# A nanobody against the ribonuclease VapC

The target is VapC, a bacterial ribonuclease, and the binder is a nanobody of 112 residues. The structures and binding outcomes described here are all computed, and none has been measured.

Target sequence: MRVFLLDVNVLIALIDPAHVQHDAAHDWFAAHGKQAWATCPLTENGVLRIVGHPRYPNSPGTPAEVAQLMKGLRILPGYVFWPDNISLLDIEMMDTERLLSSGQVTNSYLLALACAHKGQLATFDRRLVTDAVCGGAQGLHLIG

Starting design: EVQLVESGGGLVQAGGSLRLSCVASGITLGDFFHAWYRQPPGNERDWVATIFESITWYADSVKGRFTVSRDNAKNTLYLQMNSLEPEDTATYYCWDFRYYIWGQGTLVTVSS

A model of the two together, with the target as the first chain:
Amino acid sequence: MRVFLLDVNVLIALIDPAHVQHDAAHDWFAAHGKQAWATCPLTENGVLRIVGHPRYPNSPGTPAEVAQLMKGLRILPGYVFWPDNISLLDIEMMDTERLLSSGQVTNSYLLALACAHKGQLATFDRRLVTDAVCGGAQGLHLIG
Amino acid sequence: EVQLVESGGGLVQAGGSLRLSCVASGITLGDFFHAWYRQPPGNERDWVATIFESITWYADSVKGRFTVSRDNAKNTLYLQMNSLEPEDTATYYCWDFRYYIWGQGTLVTVSS
């Protein structure tokens, strides 16, 4: 079964009803994502840091309150947890010479993790660069 | 069988209050994500409020006037609407994230 690792932007769009991509995230999740989807510590931590920041629009509160929301997501159908158990320095999965900007690092990690599980990274980020991950283009699922 | 049934809508004068109810059957509301949406006449459905455990979120247009709450003993979600304005006129729907189901809707009409 192909599993979608949900990028931070997808997770935020699902839980924040005021997010511009909220409806698109839920339409996609109902049609495709709910069958089998994953989080990892890095995506969970990303949601806590961004949504739990005082300046986040319509923030529900502190990272502690956002953690309650994230715990609630785990009871949605099709959920699986993926530990952060790979390294961007792994030469079988990575072409580190193509990690050309700091902005690629987190996205390349998430893409590599999804590829390691034979799944896909689901994201709204049309500018995500796949070059540093072996087989990365096949591991990317653009929403919308 | 999972169902959500809204009630409590009606005609009210501007400045008035209404309390909407959404009774769930076939599921336990509990601590899961539930939301209120509304559809003004001739328009698309708009998000109003969400509740998960003790955490609530509100659309800017209703913040400070509307309160979402839950009574687990009655398996019921509530929307308390105060200081109603004519632009609050809409059919109000309750929605469940887990099963992606909507209620039938309850009409609220706010007269000027």

Numbering runs sequentially along each chain and follows no antibody scheme. The starting design meets a largely helical surface with aromatic side chains. In CDR1, F32 rests on target L76 and F33 on target L69 and G72. In CDR2, F52, I55 and W57 gather around target L69, with W57 also reaching target P17 and P60. Framework W47 covers target P17 and A18, and Y37 hydrogen-bonds to target H22. In CDR3, W95, F97 and Y100 surround target H26.

Each design is made from, and compared with, the best one so far, called the parent. Edited positions always belong to the binder.

1. The edits are F to W at position 33 and F to L at position 97. The design comes out ahead in the prediction and becomes the parent. W33 keeps the phenylalanine's contacts with target L69 and G72 and adds I15 and L73, while residue 97 moves from target H26 to L76. The larger indole plausibly covers more of this nonpolar patch, though either edit could supply the gain.

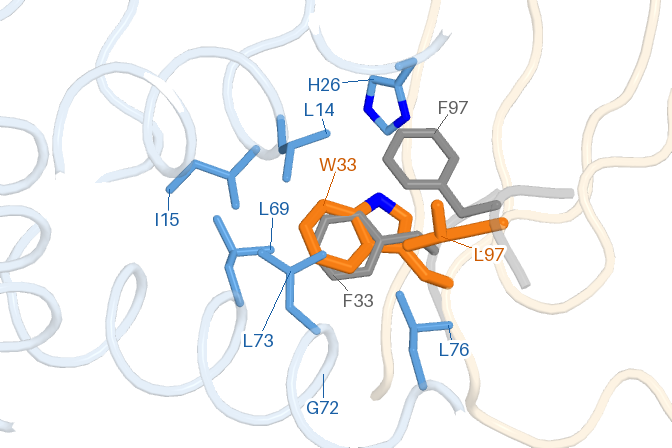
F to W at 33 and F to L at 97 near target I15, H26, L69, G72, L73 and L76, with old side chains gray, new ones orange and target residues blue. In every panel, a dashed line is a polar contact in that particular model; the text follows the consensus of the predictions, so the two can differ.

2. Changing T to S at position 50 and R to S at position 98 is computed to be strongly unfavorable. In the parent, T50 only grazes target P17 and R98 only grazes target L76. The variant has no reliable pose, and such light contacts do not explain so large a loss.

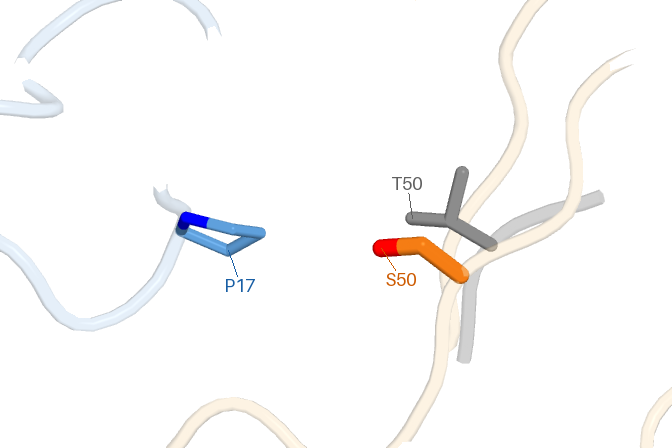
T to S at 50, beside target P17.

3. With W to L at position 33 and T to K at position 50, the design falls far behind in the prediction. No dependable binding mode emerges. Leucine probably cannot span target I15, L69, G72 and L73 as tryptophan does, and lysine would bring a charge close to the nonpolar ring of target P17.

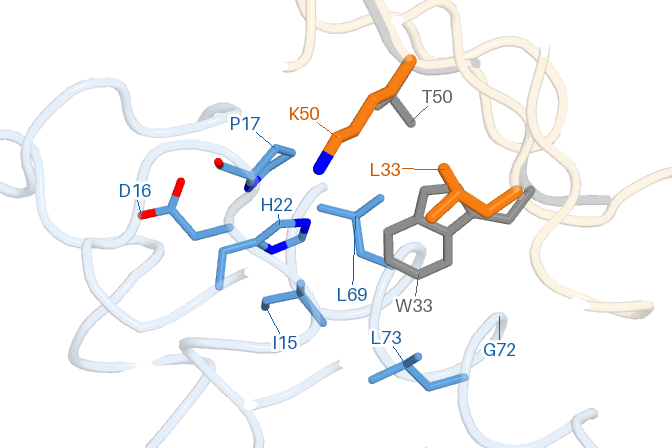
W to L at 33 and T to K at 50, overlaid on the parent's pose near target I15, P17, L69 and L73.

4. This design pairs E to K at position 53 with I to Y at position 55, and is computed to be highly unfavorable. The parent's E53 brushes target Q68, and I55 lies against target E65, Q68 and L69. The variant cannot be placed with confidence, so the charge reversal and the bulky phenol both remain suspect.

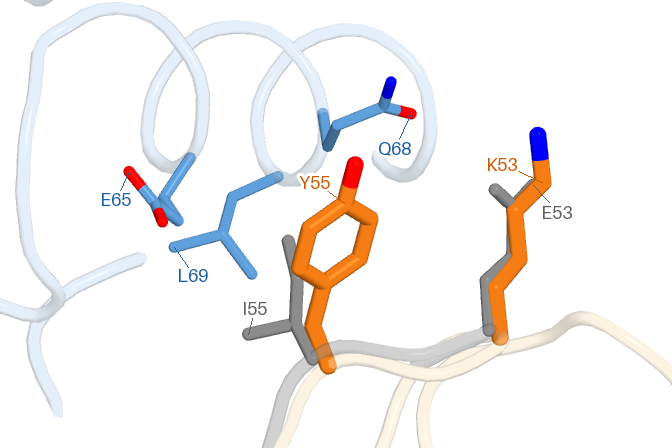
I to Y at 55 and E to K at 53, laid onto the parent's pose by target E65, Q68 and L69.

5. The edits I to F at position 55 and R to L at position 98 put the design far ahead in the prediction, and both are carried forward. F55 retains target E65, Q68 and L69 and extends to P60, whose ring is a natural partner for an aromatic face. L98 lightly meets target I75 and L76, perhaps suiting these aliphatic residues better than a charge does. Elsewhere, binder Y37 switches its hydrogen bond from target H22 to D23, and binder T50 settles against target P17.

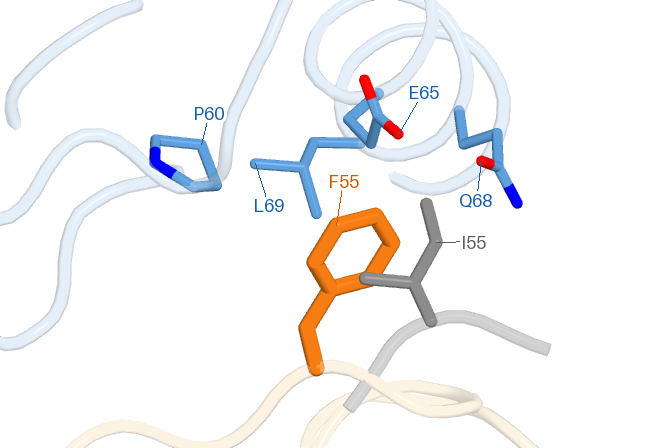
I to F at 55, among target P60, E65, Q68 and L69.

6. Replacing L with F at position 29 and Y with R at position 100 is computed to be very unfavorable. The parent's L29 has no lasting target contact, but its Y100 hydrogen-bonds to target H26 and lies against target H26, F29 and A30. Arginine may be a poor substitute for that ring, although the variant gives no credible pose to inspect.

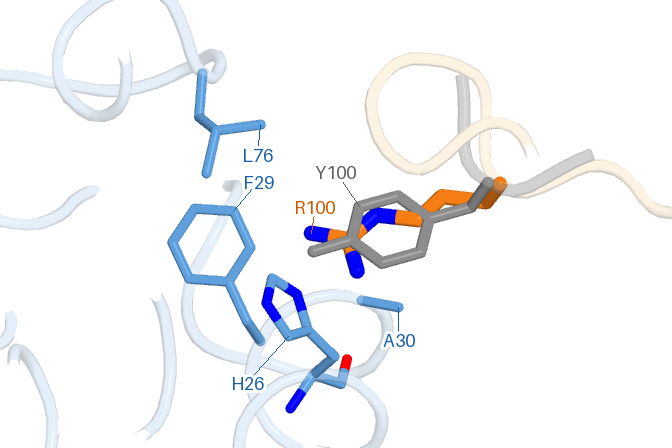
Y to R at 100, superposed on the parent's pose near target H26, F29 and A30.

7. Here the edits are T to S at position 50 and F to Y at position 52. The design comes out far behind in the prediction. Residue 50 still meets target P17, and residue 52 still meets target L69 and G72, so the contacts offer no explanation. A lost methyl group or a poorly accommodated hydroxyl might be responsible.

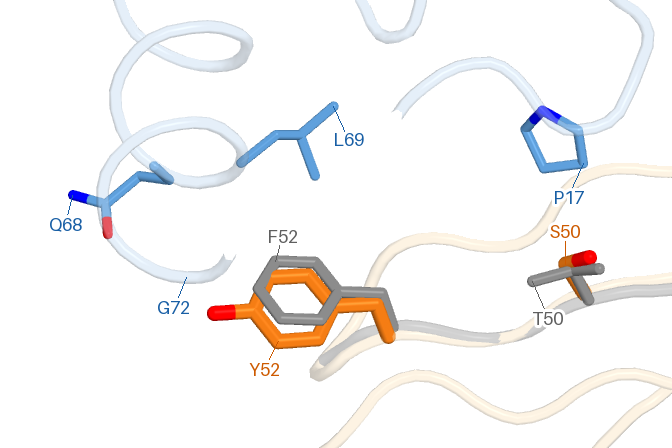
F to Y at 52 and T to S at 50, with target P17, Q68, L69 and G72.

8. The combination of T to L at position 50 and E to H at position 53 is computed to be sharply unfavorable. Its pose is uncertain. Leucine may crowd the place that threonine occupies against target P17, and histidine may fail to reproduce the hydrogen bond that E53 makes to target Q68 in this parent.

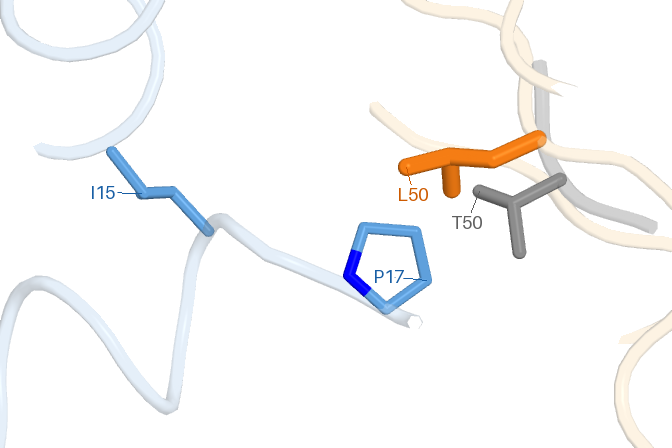
T to L at 50, next to target I15 and P17.

9. Changing T to W at position 50 and Y to H at position 100 leaves the design far behind in the prediction. W50 reaches target H22 as well as P17, but binder W33 loses target G72 and L73, which suggests that the new bulk disturbs it. H100 keeps only target A30, giving up F29 and the hydrogen bond to H26.

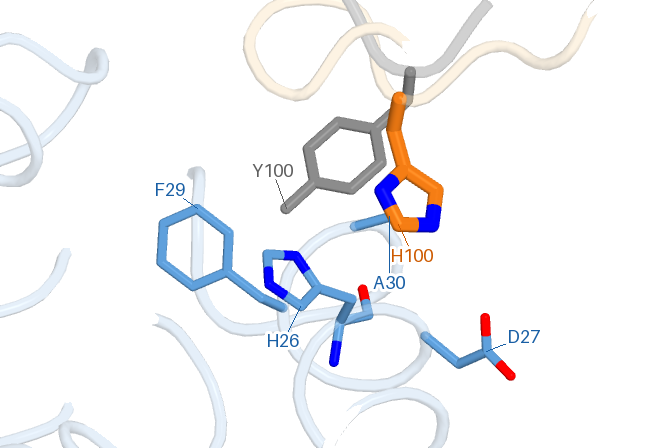
Y to H at 100, near target H26, D27, F29 and A30.

10. The edits F to V at position 55 and Y to V at position 100 are computed to be heavily unfavorable. No convincing complex forms. Valine is probably too short to replace either ring, one lying between target P60 and L69, the other along target H26, F29 and A30.

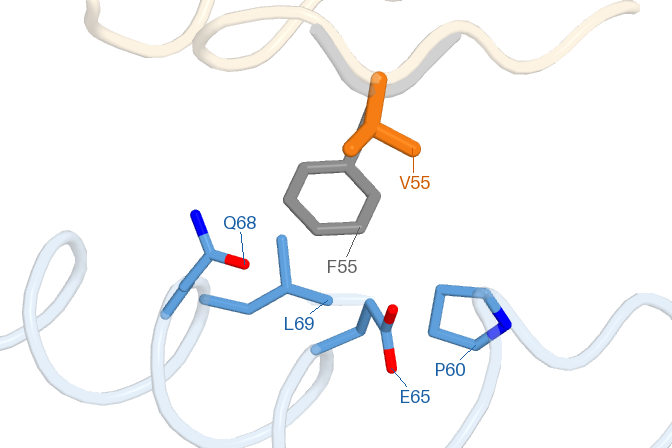
F to V at 55, placed on the parent's pose by target P60, E65, Q68 and L69.

11. Changing D to N at position 31 and H to N at position 34 is computed to be favorable, and this design becomes the parent. Neither old residue holds a steady target contact, and of the new ones only N31 skims target I75. Their neighbors change more: binder F32 gains target L73, and binder W33 gains target P17 and a hydrogen bond to the backbone of target I15. Binder Y100 loses target F29 and its bond to H26, and now bonds to target D27. The benefit may be indirect, arising from how CDR1 presents its rings.

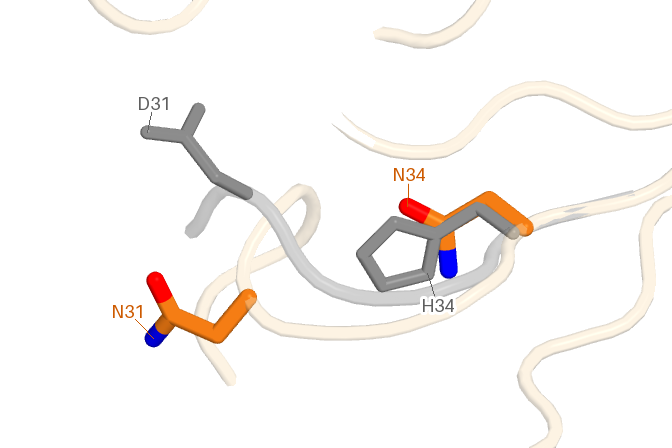
D to N at 31 and H to N at 34, with no target residue close enough to be drawn.

12. With F to L at both position 32 and position 55, the design comes out far behind in the prediction. L32 lets go of target L73 and L76, and L55 no longer reaches target P60. The pose shifts, breaking the hydrogen bonds from binder W33 to target I15 and from binder Y37 to target D23. Hydrophobic character alone seems insufficient without the rings' shape and reach.

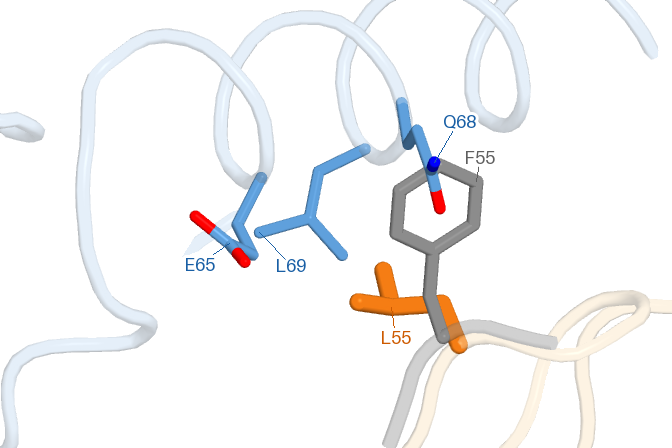
F to L at 55 near target E65, Q68 and L69, with the parent laid onto the new pose.

13. The edits are W to F at position 33 and F to L at position 55, and the result is computed to be strongly unfavorable. F33 picks up target H22 but loses G72 and L73, and it has no ring NH to bond with the backbone of target I15. L55 keeps target P60 and L69 but loses E65 and Q68. Each smaller side chain appears to cover only part of its site.

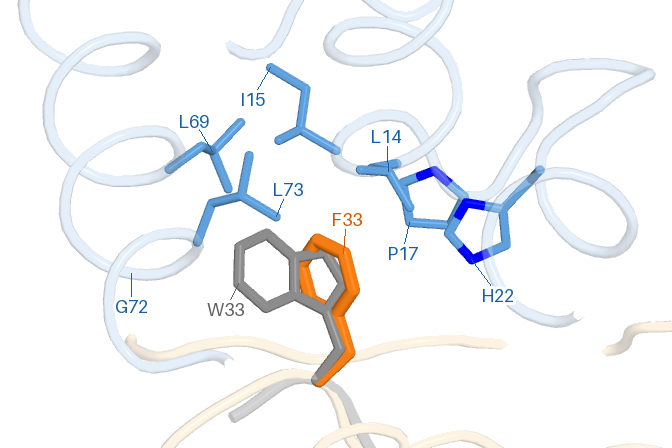
W to F at 33, among target I15, P17, H22, L69, G72 and L73.

14. Substituting R for F at position 55 and I for L at position 98 puts the design far behind in the prediction. The model finds no trustworthy pose. Arginine could in principle pair with target E65, but probably suits P60 and L69 less well than phenylalanine. The altered branching at 98, beside target I75, may also contribute.

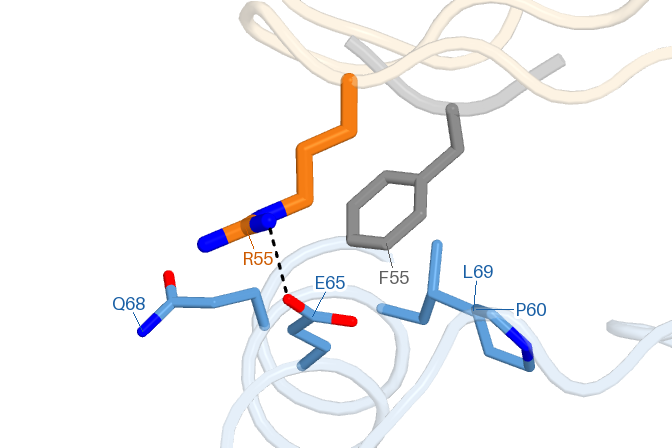
R in place of F at 55, with target P60, E65, Q68 and L69.

15. Changing F to I at position 32 and at position 55 is computed to be highly unfavorable. I32 trades target L73 for I75 while keeping L76, and I55 loses target P60. Binder W33 moves its hydrogen bond from the backbone of target I15 to that of L69. As with leucine, aliphatic replacements seem unable to preserve the parent's fit.

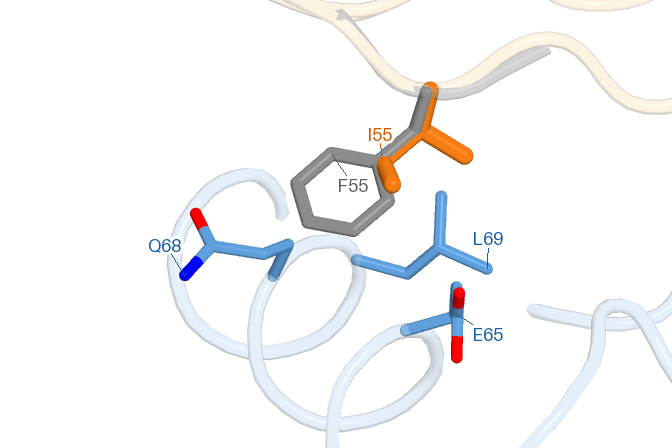
F to I at 55 near target E65, Q68 and L69, with the parent superposed on the new pose.

16. This design has L to W at position 97 and Y to H at position 100. It comes out far behind in the prediction. W97 adds a hydrogen bond to target H26 and reaches target F29 and L76. H100 still bonds to target D27 but loses the tyrosine's packing against H26, D27 and A30, and binder W33 loses its bond to target I15. The local gains apparently do not repay these losses.

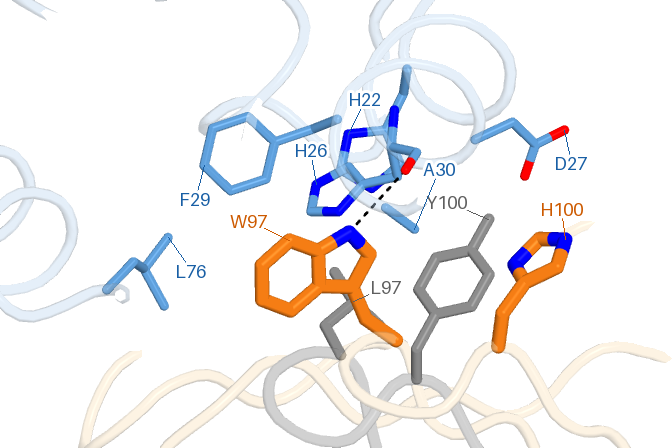
Y to H at 100 and L to W at 97, near target H26, D27, F29, A30 and L76.

17. The edits T to F at position 50 and Y to F at position 100 are computed to be very unfavorable. The binding mode is left unresolved. F100 lacks the hydroxyl that can hydrogen-bond to target D27, and F50 may be too bulky beside target P17.

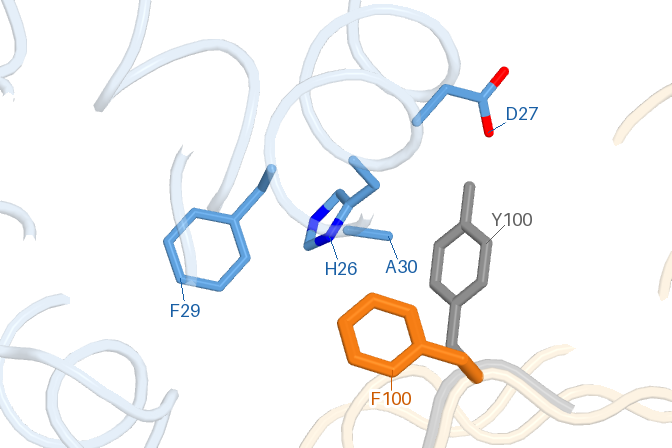
Y to F at 100, overlaid on the parent's pose by target H26, D27, F29 and A30.

18. With F to W at position 32 and Y to E at position 100, the design trails far behind in the prediction. It has no reliable pose. Tryptophan may not fit where phenylalanine meets target L73 and L76, and glutamate would replace a ring with a negative charge next to the acidic target D27.

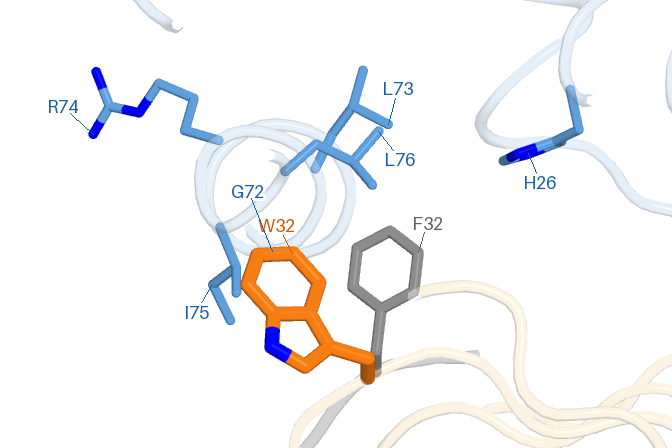
F to W at 32, laid onto the parent's pose near target G72, L73, I75 and L76.

The best design overall is design 11, which comes out far ahead of the start in the prediction and has a confidently modelled interface. It carries N31, W33, N34, F55, L97 and L98.

Final design: EVQLVESGGGLVQAGGSLRLSCVASGITLGNFWNAWYRQPPGNERDWVATIFESFTWYADSVKGRFTVSRDNAKNTLYLQMNSLEPEDTATYYCWDLLYYIWGQGTLVTVSS

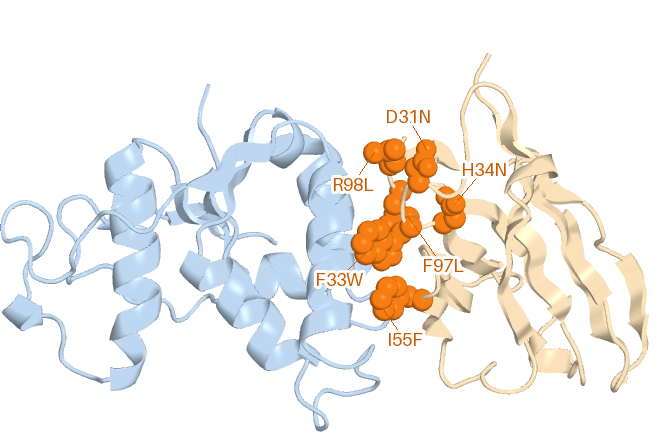
The whole final complex, with the target pale blue, the binder pale orange and side chains that differ from the start as orange spheres.

Because every edit comes paired with another, preferences at single positions are inferences. The predictions favor broad aromatic coverage of the nonpolar surface around target L69. Tryptophan at binder position 33 spans target I15, P17, L69, G72 and L73 and bonds to the I15 backbone. Phenylalanine suits position 32 against target L73 and L76, position 52 against L69 and G72, and position 55 against P60, E65, Q68 and L69. Binder W47, T50 and W57 enclose target P17, though the binder's W47 and W57 are never varied.

On the polar side, the predictions favor tyrosine at binder position 100, which both packs against the target and bonds to its D27, while the unvaried Y37 bonds to target D23. Leucines at 97 and 98 meet target H26 and I75, and asparagines at 31 and 34 may support CDR1 indirectly.

The predictions argue against shrinking the rings at binder positions 32, 33 and 55, placing a charge at 50, 55 or 100, and replacing T50 or Y100 with any residue tried. More bulk is no general remedy: designs with tryptophan at 32, 50 or 97 are all computed to be strongly unfavorable.